The starting design was a 90-residue helical minibinder, modelled against a response regulator receiver domain-containing protein from Pseudorhodoferax. It laid its first helix across a helical face of the target, while its second helix met the target's N-terminal stretch.

Target sequence: MHSHSAFAYKGGPSRSLASSEASLPNDSGLSPMPQRVFLVEDNPLIRQTMTEMLEDVAGACVVAWADSEQPAIAQMRREPWDVALVDLFLREGSGLGVARAFMQRAAHQRLYVVTNYATPDIRERCMRQRVDGVFDKSTELDRLLAALEHGDSA

Starting sequence: QNREEVDRLLRLLRHMIKLNAQQLAANGGDEEAFREFYRDFRRMFYELKRDGIITEEELEEQMQWLTRELRKAFRKAQEEAEEEEEEEEQ

Computed backbone of the complex, before any changes:
Amino acid sequence: MHSHSAFAYKGGPSRSLASSEASLPNDSGLSPMPQRVFLVEDNPLIRQTMTEMLEDVAGACVVAWADSEQPAIAQMRREPWDVALVDLFLREGSGLGVARAFMQRAAHQRLYVVTNYATPDIRERCMRQRVDGVFDKSTELDRLLAALEHGDSA
Amino acid sequence: QNREEVDRLLRLLRHMIKLNAQQLAANGGDEEAFREFYRDFRRMFYELKRDGIITEEELEEQMQWLTRELRKAFRKAQEEAEEEEEEEEQ
């Protein structure tokens, strides 16, 4: 018996990878300081790989991480951060709770939900918490990286 | 000519492949899901070579790396499934 898993891989990032490397030179609005990223992710291997990608490719700095809702909220209130990347499904609590806790945040702070379950319903629920974007971890990583570059210039 | 840009592109691709393979394993992807994953990225590497972005040698290196990473992730997914079955039987 063969079944189609809801989590079966559905396409690659082939369309956007070449264009992400065609960036224009020298946008004078860019800050030379690395973005400070707070990462909320409960899988330690995924967390390590995301950290490496953010630092190696986006030039960001992961300044802290948490694997659950309440520790994430507590740390995010104490730590300086420019971008929060929040997974919805956590060991304890939910990323939606984290997003809700930060509906009001500083003008420079961006909160993105990054999840394997970015269905239309999930995206709508996230948008009601005033998140700055929702990205599928499997298919939209190039869009996330582009948002890190573009969102900072606002 | 754009060696630095190609190197950065290949690093990005390797991070993305690794992350996606880890997610597929953590979400219980079966053998067919990993094969589909392999075919998508193989196609992408062949297109990069066809378009002159990477060399034949670079294509071979990335394909060997891709195979090793996916085999590693699939084996880990199988080990986790076996551990869950043993715990449920107890």

On the binder's first helix, Leu12, Met16 and Leu19 covered a hydrophobic patch made of target Ile46, Met50, Val57, Leu141 and Leu145. Along its edge, binder Arg11 and His15 engaged target Asp56, Arg8 hydrogen-bonded to the backbone of target Val57, and Gln22 to target Thr49. All structures and changes in binding described here were computed, and none was measured. Each candidate was made from, and compared with, the best design so far, called the incumbent.

Leu12Asn + Leu13Phe made predicted binding far weaker, and the complex could not be modelled reliably. Leu12 had rested against target Val57 and Leu145, and Leu13 against target Leu17. A short polar amide plausibly suited the hydrophobic patch poorly, though this candidate alone could not separate the mutations.

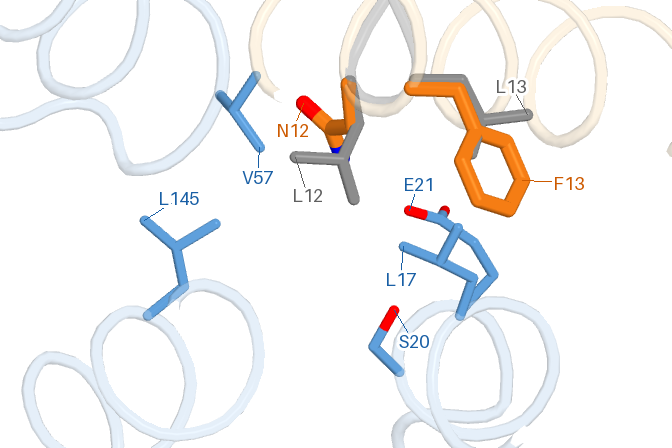
Leu12Asn + Leu13Phe overlaid on the earlier pose near target Leu17, Val57 and Leu145, with old side chains gray, new ones orange and target residues blue. In every panel, a dashed line is a polar contact in that particular model; the text follows the consensus of the predictions, so the two can differ.

With Arg11Leu + Leu12Lys, predicted binding was essentially unchanged. Leu11 gave up the salt bridge to target Asp56, while Lys12 kept the contacts with target Val57 and Leu145, presumably through its long hydrocarbon stem. The binder shifted, and its Asp40 gained a hydrogen bond to the backbone of target Gly12, which may have offset the loss.

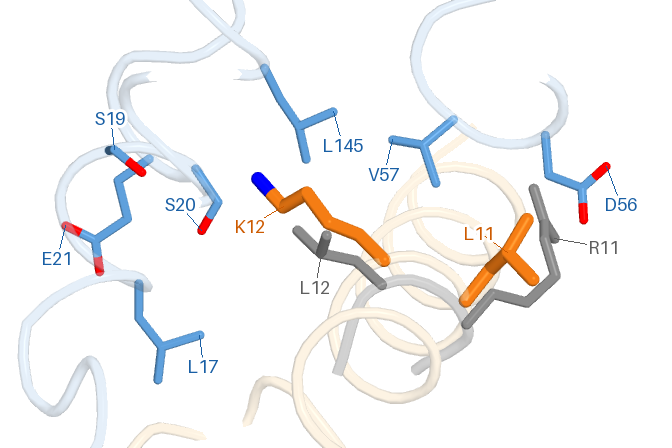
Arg11Leu + Leu12Lys with target Asp56, Val57 and Leu145.

Leu13Phe alone also left predicted binding about where it was. The pose moved, and the ring found no lasting partner to replace the leucine's contact with target Leu17. That contact seemed dispensable, which pointed to Leu12Asn as the likelier cause of the first candidate's decline.

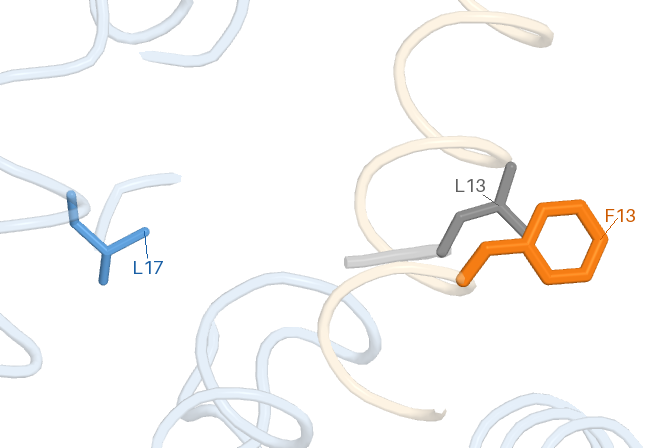
Leu13Phe with target Leu17.

Phe41Ile, on the second helix, was predicted to bind about as tightly as the incumbent. Phe41 had only grazed target Pro13. In a shifted pose, Ile41 and binder Ile17 met target Phe7, and binder Leu9 and Leu13 met target Tyr9, but this rearrangement around the target's N-terminus brought no net benefit.

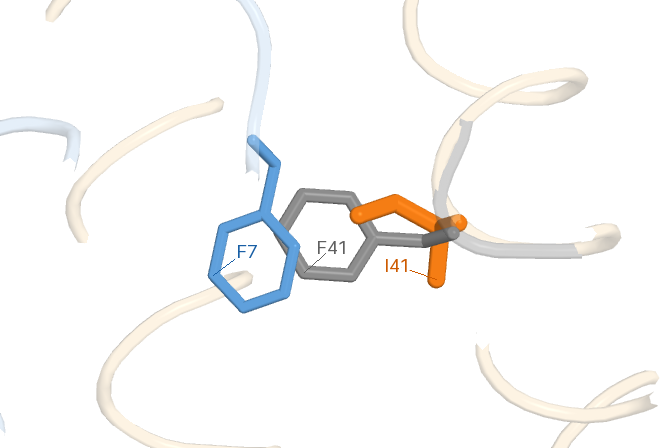
Phe41Ile with target Phe7, the old binder overlaid on the new pose.

Arg8Glu + Gln22Lys was expected to be a much weaker binder, with no dependable placement. Arg8 had bonded to the backbone of target Val57, and Gln22 had touched target Leu45 while bonding to Thr49. Glutamate cannot donate a hydrogen bond to a backbone carbonyl and would bring negative charge near target Asp56, but either mutation could have been responsible.

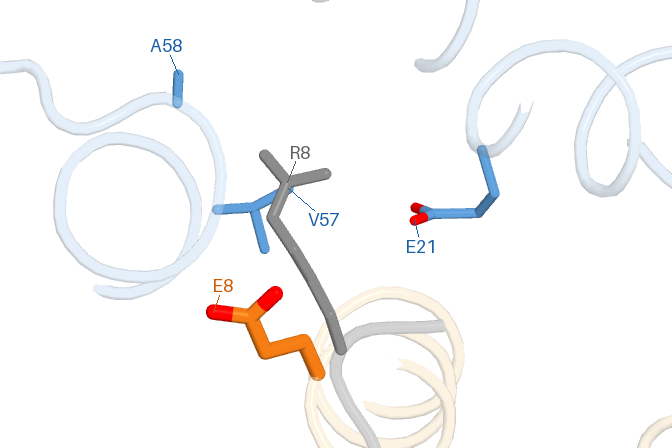
Arg8Glu overlaid on the earlier pose near target Glu21, Val57 and Ala58.

Leu12Phe improved predicted binding and became the incumbent. The leucine had reached target Val57 and Leu145; the phenylalanine kept both and extended to target Leu24, Met53, Leu141 and Asp142. The larger ring apparently filled hydrophobic space between the target's helices that leucine had left open.

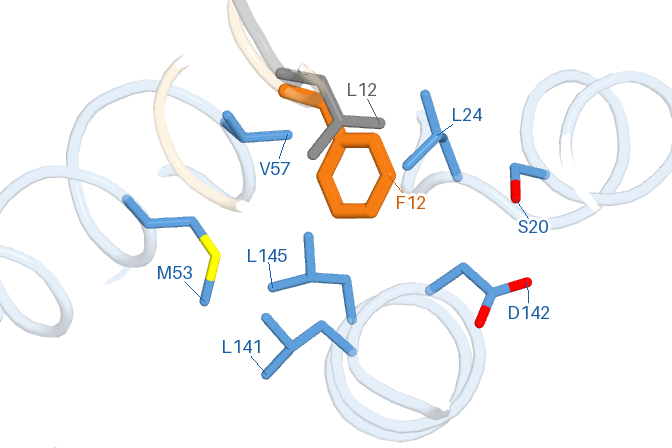
Leu12Phe among target Leu24, Met53, Val57, Leu141, Asp142 and Leu145.

On the Phe12 background, Leu19Phe + Asn20Ser sharply reduced predicted binding and left the pose uncertain. Leu19 had nestled among target Ile46, Thr49, Met50, Lys137 and Leu141, and Asn20 had hydrogen-bonded to both the side chain and backbone of target Ser138. A ring may have crowded an already filled site, or serine may have been too short to keep those bonds.

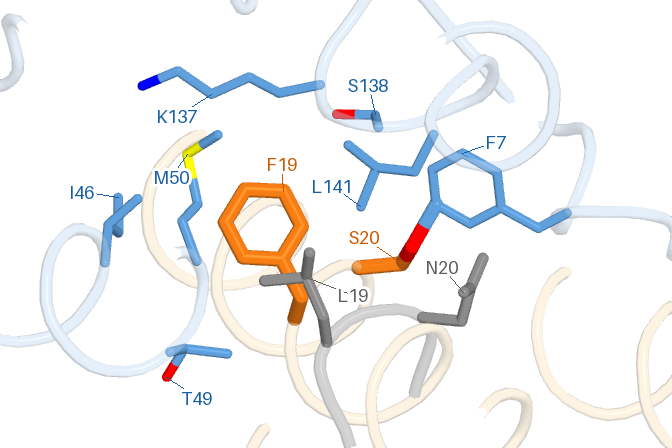
Leu19Phe + Asn20Ser with target Ile46, Thr49, Met50, Ser138 and Leu141.

Glu36Met + Met44Phe made no real difference to predicted binding, so neither mutation was kept. Met36 lay against target Tyr9, as the glutamate had, and Phe44 added target Pro13 and Ala18 to the existing contact with Leu17. Extra hydrophobic contact with this probably flexible stretch seemed to be worth little.

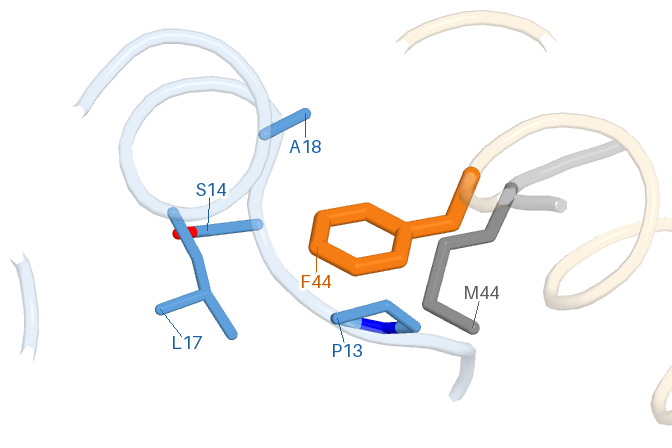
Met44Phe with target Pro13, Ser14, Leu17 and Ala18.

Arg11Gln was predicted to bind far more weakly, and no trustworthy pose emerged. Neutral glutamine could not replace the arginine's salt bridge to target Asp56. Yet Arg11Leu had been tolerated alongside Leu12Lys in a shifted pose, so the value of this charge appeared to depend on its surroundings.

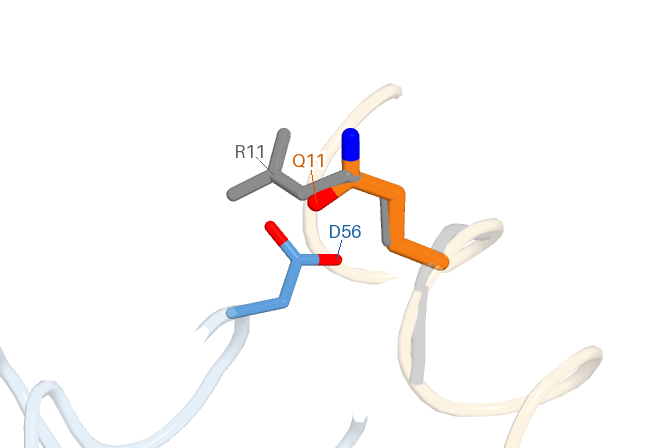
Arg11Gln overlaid on the earlier pose beside target Asp56.

For His15Gln + Gln22Gly, predicted binding fell steeply and the binder could not be placed with confidence. His15 had lain over target Glu52 and Met53 and bonded to Asp56. Glutamine lacked its flat ring, while glycine removed the side chain that met target Leu45 and Thr49 and may have loosened the helix. Their separate effects were unknown.

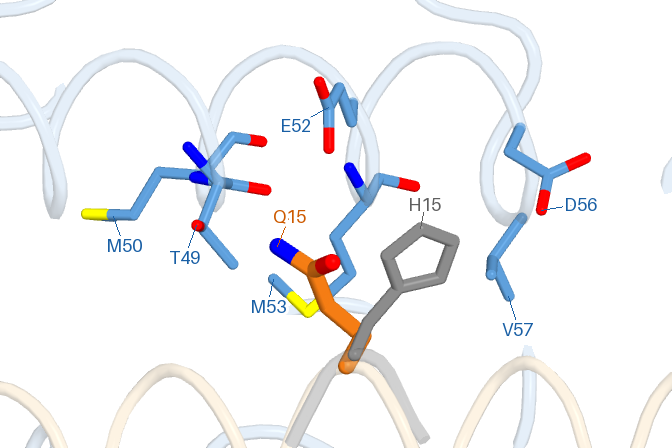
His15Gln overlaid on the earlier pose near target Glu52, Met53 and Asp56.

Arg8Tyr + Glu36Lys gave much weaker predicted binding and no reliable model of the complex. In the incumbent, Arg8 had bonded to the backbones of target Pro25 and Val57, and Glu36 had touched target Tyr9. Tyrosine could hardly reproduce arginine's spread of hydrogen bonds, although the charge reversal at position 36 may also have mattered.

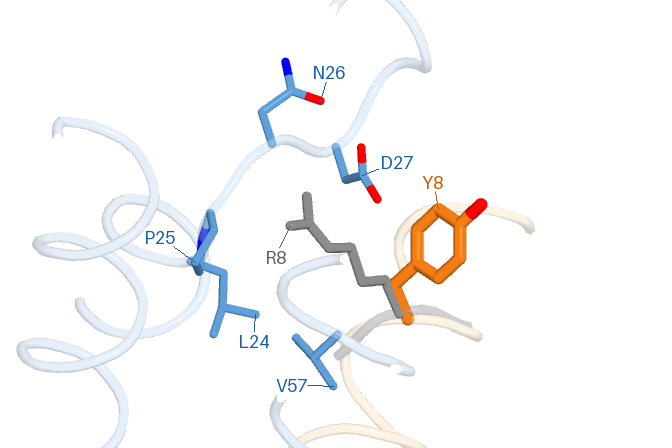
Arg8Tyr overlaid on the earlier pose near target Leu24, Pro25 and Val57.

Met16Ala + Glu84Ala was expected to be a stronger binder, and both mutations joined Phe12 in the incumbent. Met16 had pressed against target Leu141, which Ala16 only brushed, and position 84 had no lasting target contact in either form. Binder Gln23 gained a hydrogen bond to target Ser138, while contacts with target Leu24, Pro25 and Lys137 were lost. Alanine may have let the helix settle better beside the bulky Phe12, but the contacts did not clearly explain the gain, and neither mutation was tested alone.

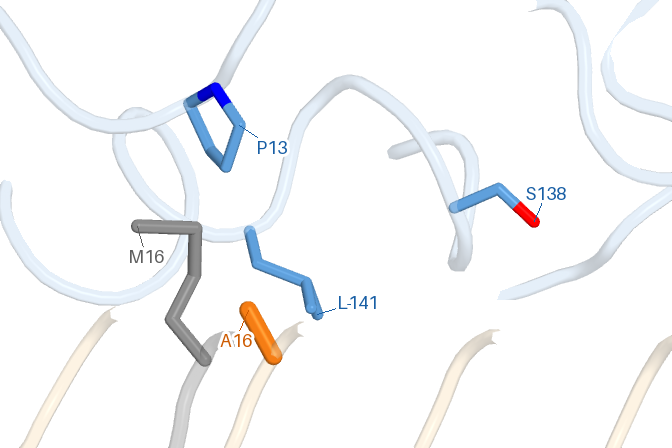
Met16Ala with target Pro13, Ser138 and Leu141.

Predicted binding was greatly reduced by Gln1Lys + Glu36Leu, and the pose became doubtful. Gln1 had made no persistent contact, and Glu36 had only skimmed target Tyr9. The contacts offered no explanation for so large an effect.

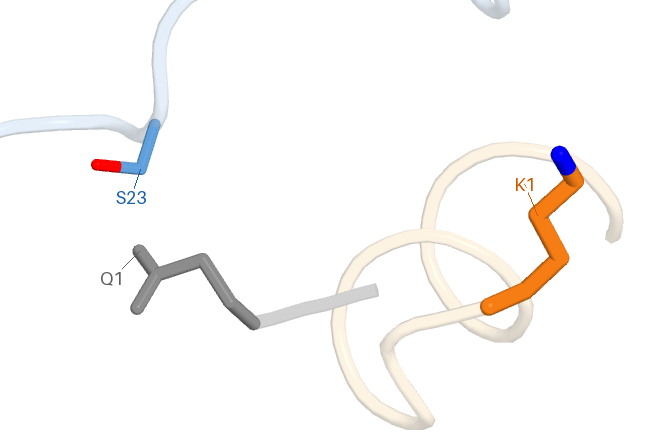
Gln1Lys overlaid on the earlier pose near target Ser23.

His15Lys + Leu19Met was predicted to bind much more weakly, without a well-defined pose. It replaced both the ring that bonded to target Asp56 and the branched side chain seated among target Ile46, Thr49, Met50 and Leu141. Lysine's charge and methionine's hydrophobicity looked compatible with these sites, which suggested that shape mattered at one or both.

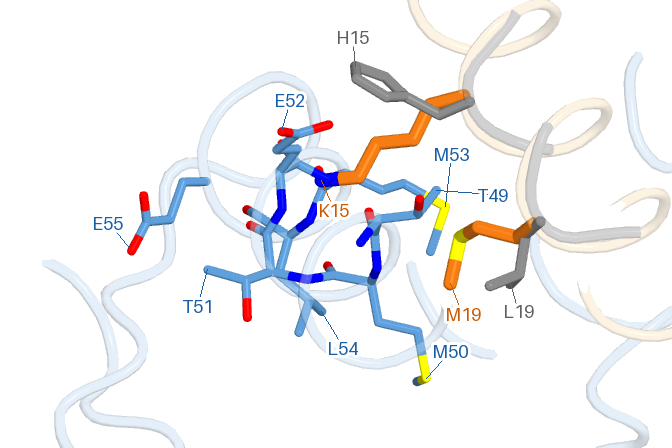
His15Lys + Leu19Met overlaid on the earlier pose along target Thr49, Met50, Glu52 and Met53.

After Arg8Tyr + Phe12Ile, predicted binding was far weaker. Tyr8 still touched target Val57 but lost the arginine's backbone hydrogen bond and its salt bridge to target Glu149. Ile12 retained target Val57 and Leu145 but no longer reached Pro13, Leu17, Met53, Leu141 or Asp142. The binder shifted, its Asn20 and Gln23 trading bonds with target Ser138 for bonds with Lys137. Both the lost charge and the smaller hydrophobic side chain probably contributed.

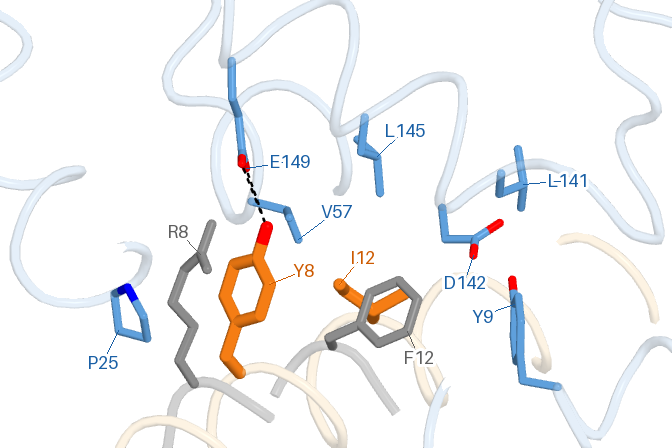
Arg8Tyr + Phe12Ile with target Val57, Leu141, Asp142, Leu145 and Glu149.

Arg3Pro + His15Tyr produced stronger predicted binding, and the pair was carried forward. Tyr15 preserved the histidine's contacts with target Glu52 and Met53 and its hydrogen bond to Asp56, and also lay against target Asp56 and Val57. Nearby, binder Arg11 gained a bond to the backbone of target Asp56, Leu19 reached target Met53, and Gln22 reached target Ile46. Position 3 stayed clear of the target, making the larger ring the likelier cause, though it was not tested separately.

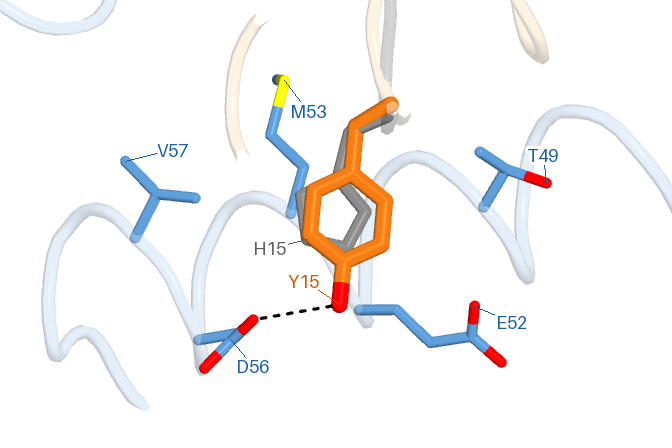
His15Tyr with target Thr49, Glu52, Met53, Asp56 and Val57.

Lys76Arg left predicted binding effectively unchanged and was not retained. On the third helix, arginine made fuller contact with target Leu45 than lysine had, but this peripheral touch apparently added little.

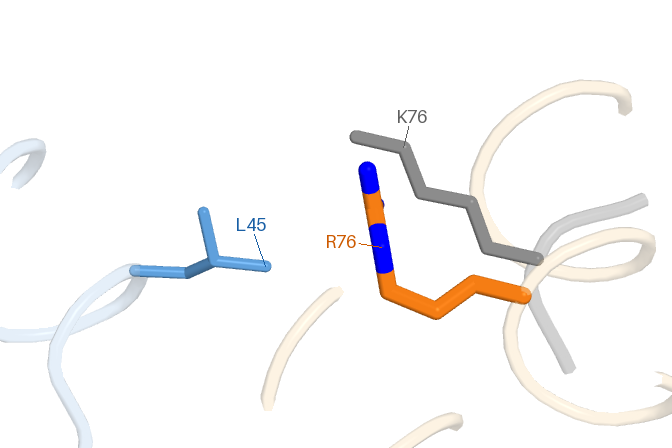
Lys76Arg with target Leu45.

The best design overall carried Arg3Pro + Leu12Phe + His15Tyr + Met16Ala + Glu84Ala. It was predicted to bind far more tightly than the starting design, and its interface was modelled with confidence.

Final sequence: QNPEEVDRLLRFLRYAIKLNAQQLAANGGDEEAFREFYRDFRRMFYELKRDGIITEEELEEQMQWLTRELRKAFRKAQEEAEEAEEEEEQ

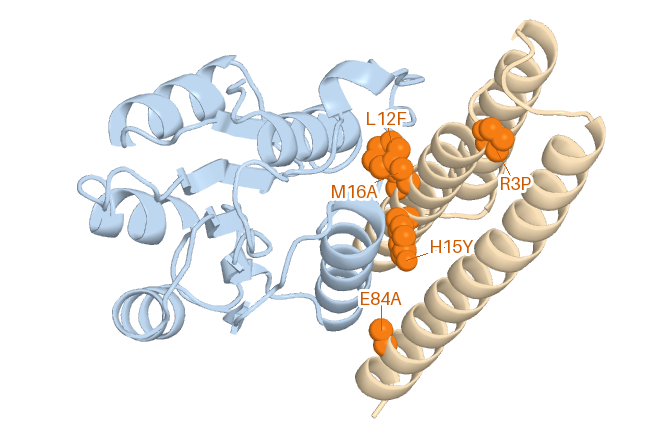
The final complex, with the target pale blue, the binder pale orange and side chains that differ from the start shown as orange spheres.

For this target, the predictions favored a binder whose first helix carried the interface, with a hydrophobic center and polar edges. The clearest preference was phenylalanine at binder position 12, against target Met53, Leu141 and Leu145. Position 15 appeared to want an aromatic hydrogen-bond donor, with tyrosine covering target Met53 and Val57 while bonding to Asp56. Leucine suited position 19, among target Ile46, Met50 and Leu141, and a small residue was compatible with position 16. At the edges, the favored design kept Arg8 and Arg11 facing target Glu149 and Asp56, and the amides of Asn20, Gln22 and Gln23 bonding to target Ser138, Thr49 and Asn116, respectively.

The predictions argued against glutamine at position 11. Less directly, since these mutations came in pairs, they disfavored asparagine or isoleucine at 12, non-aromatic residues at 15, and replacing Arg8, Leu19, Asn20 or Gln22. Added contact with the target's N-terminal stretch or its peripheral Leu45 brought no predicted gain.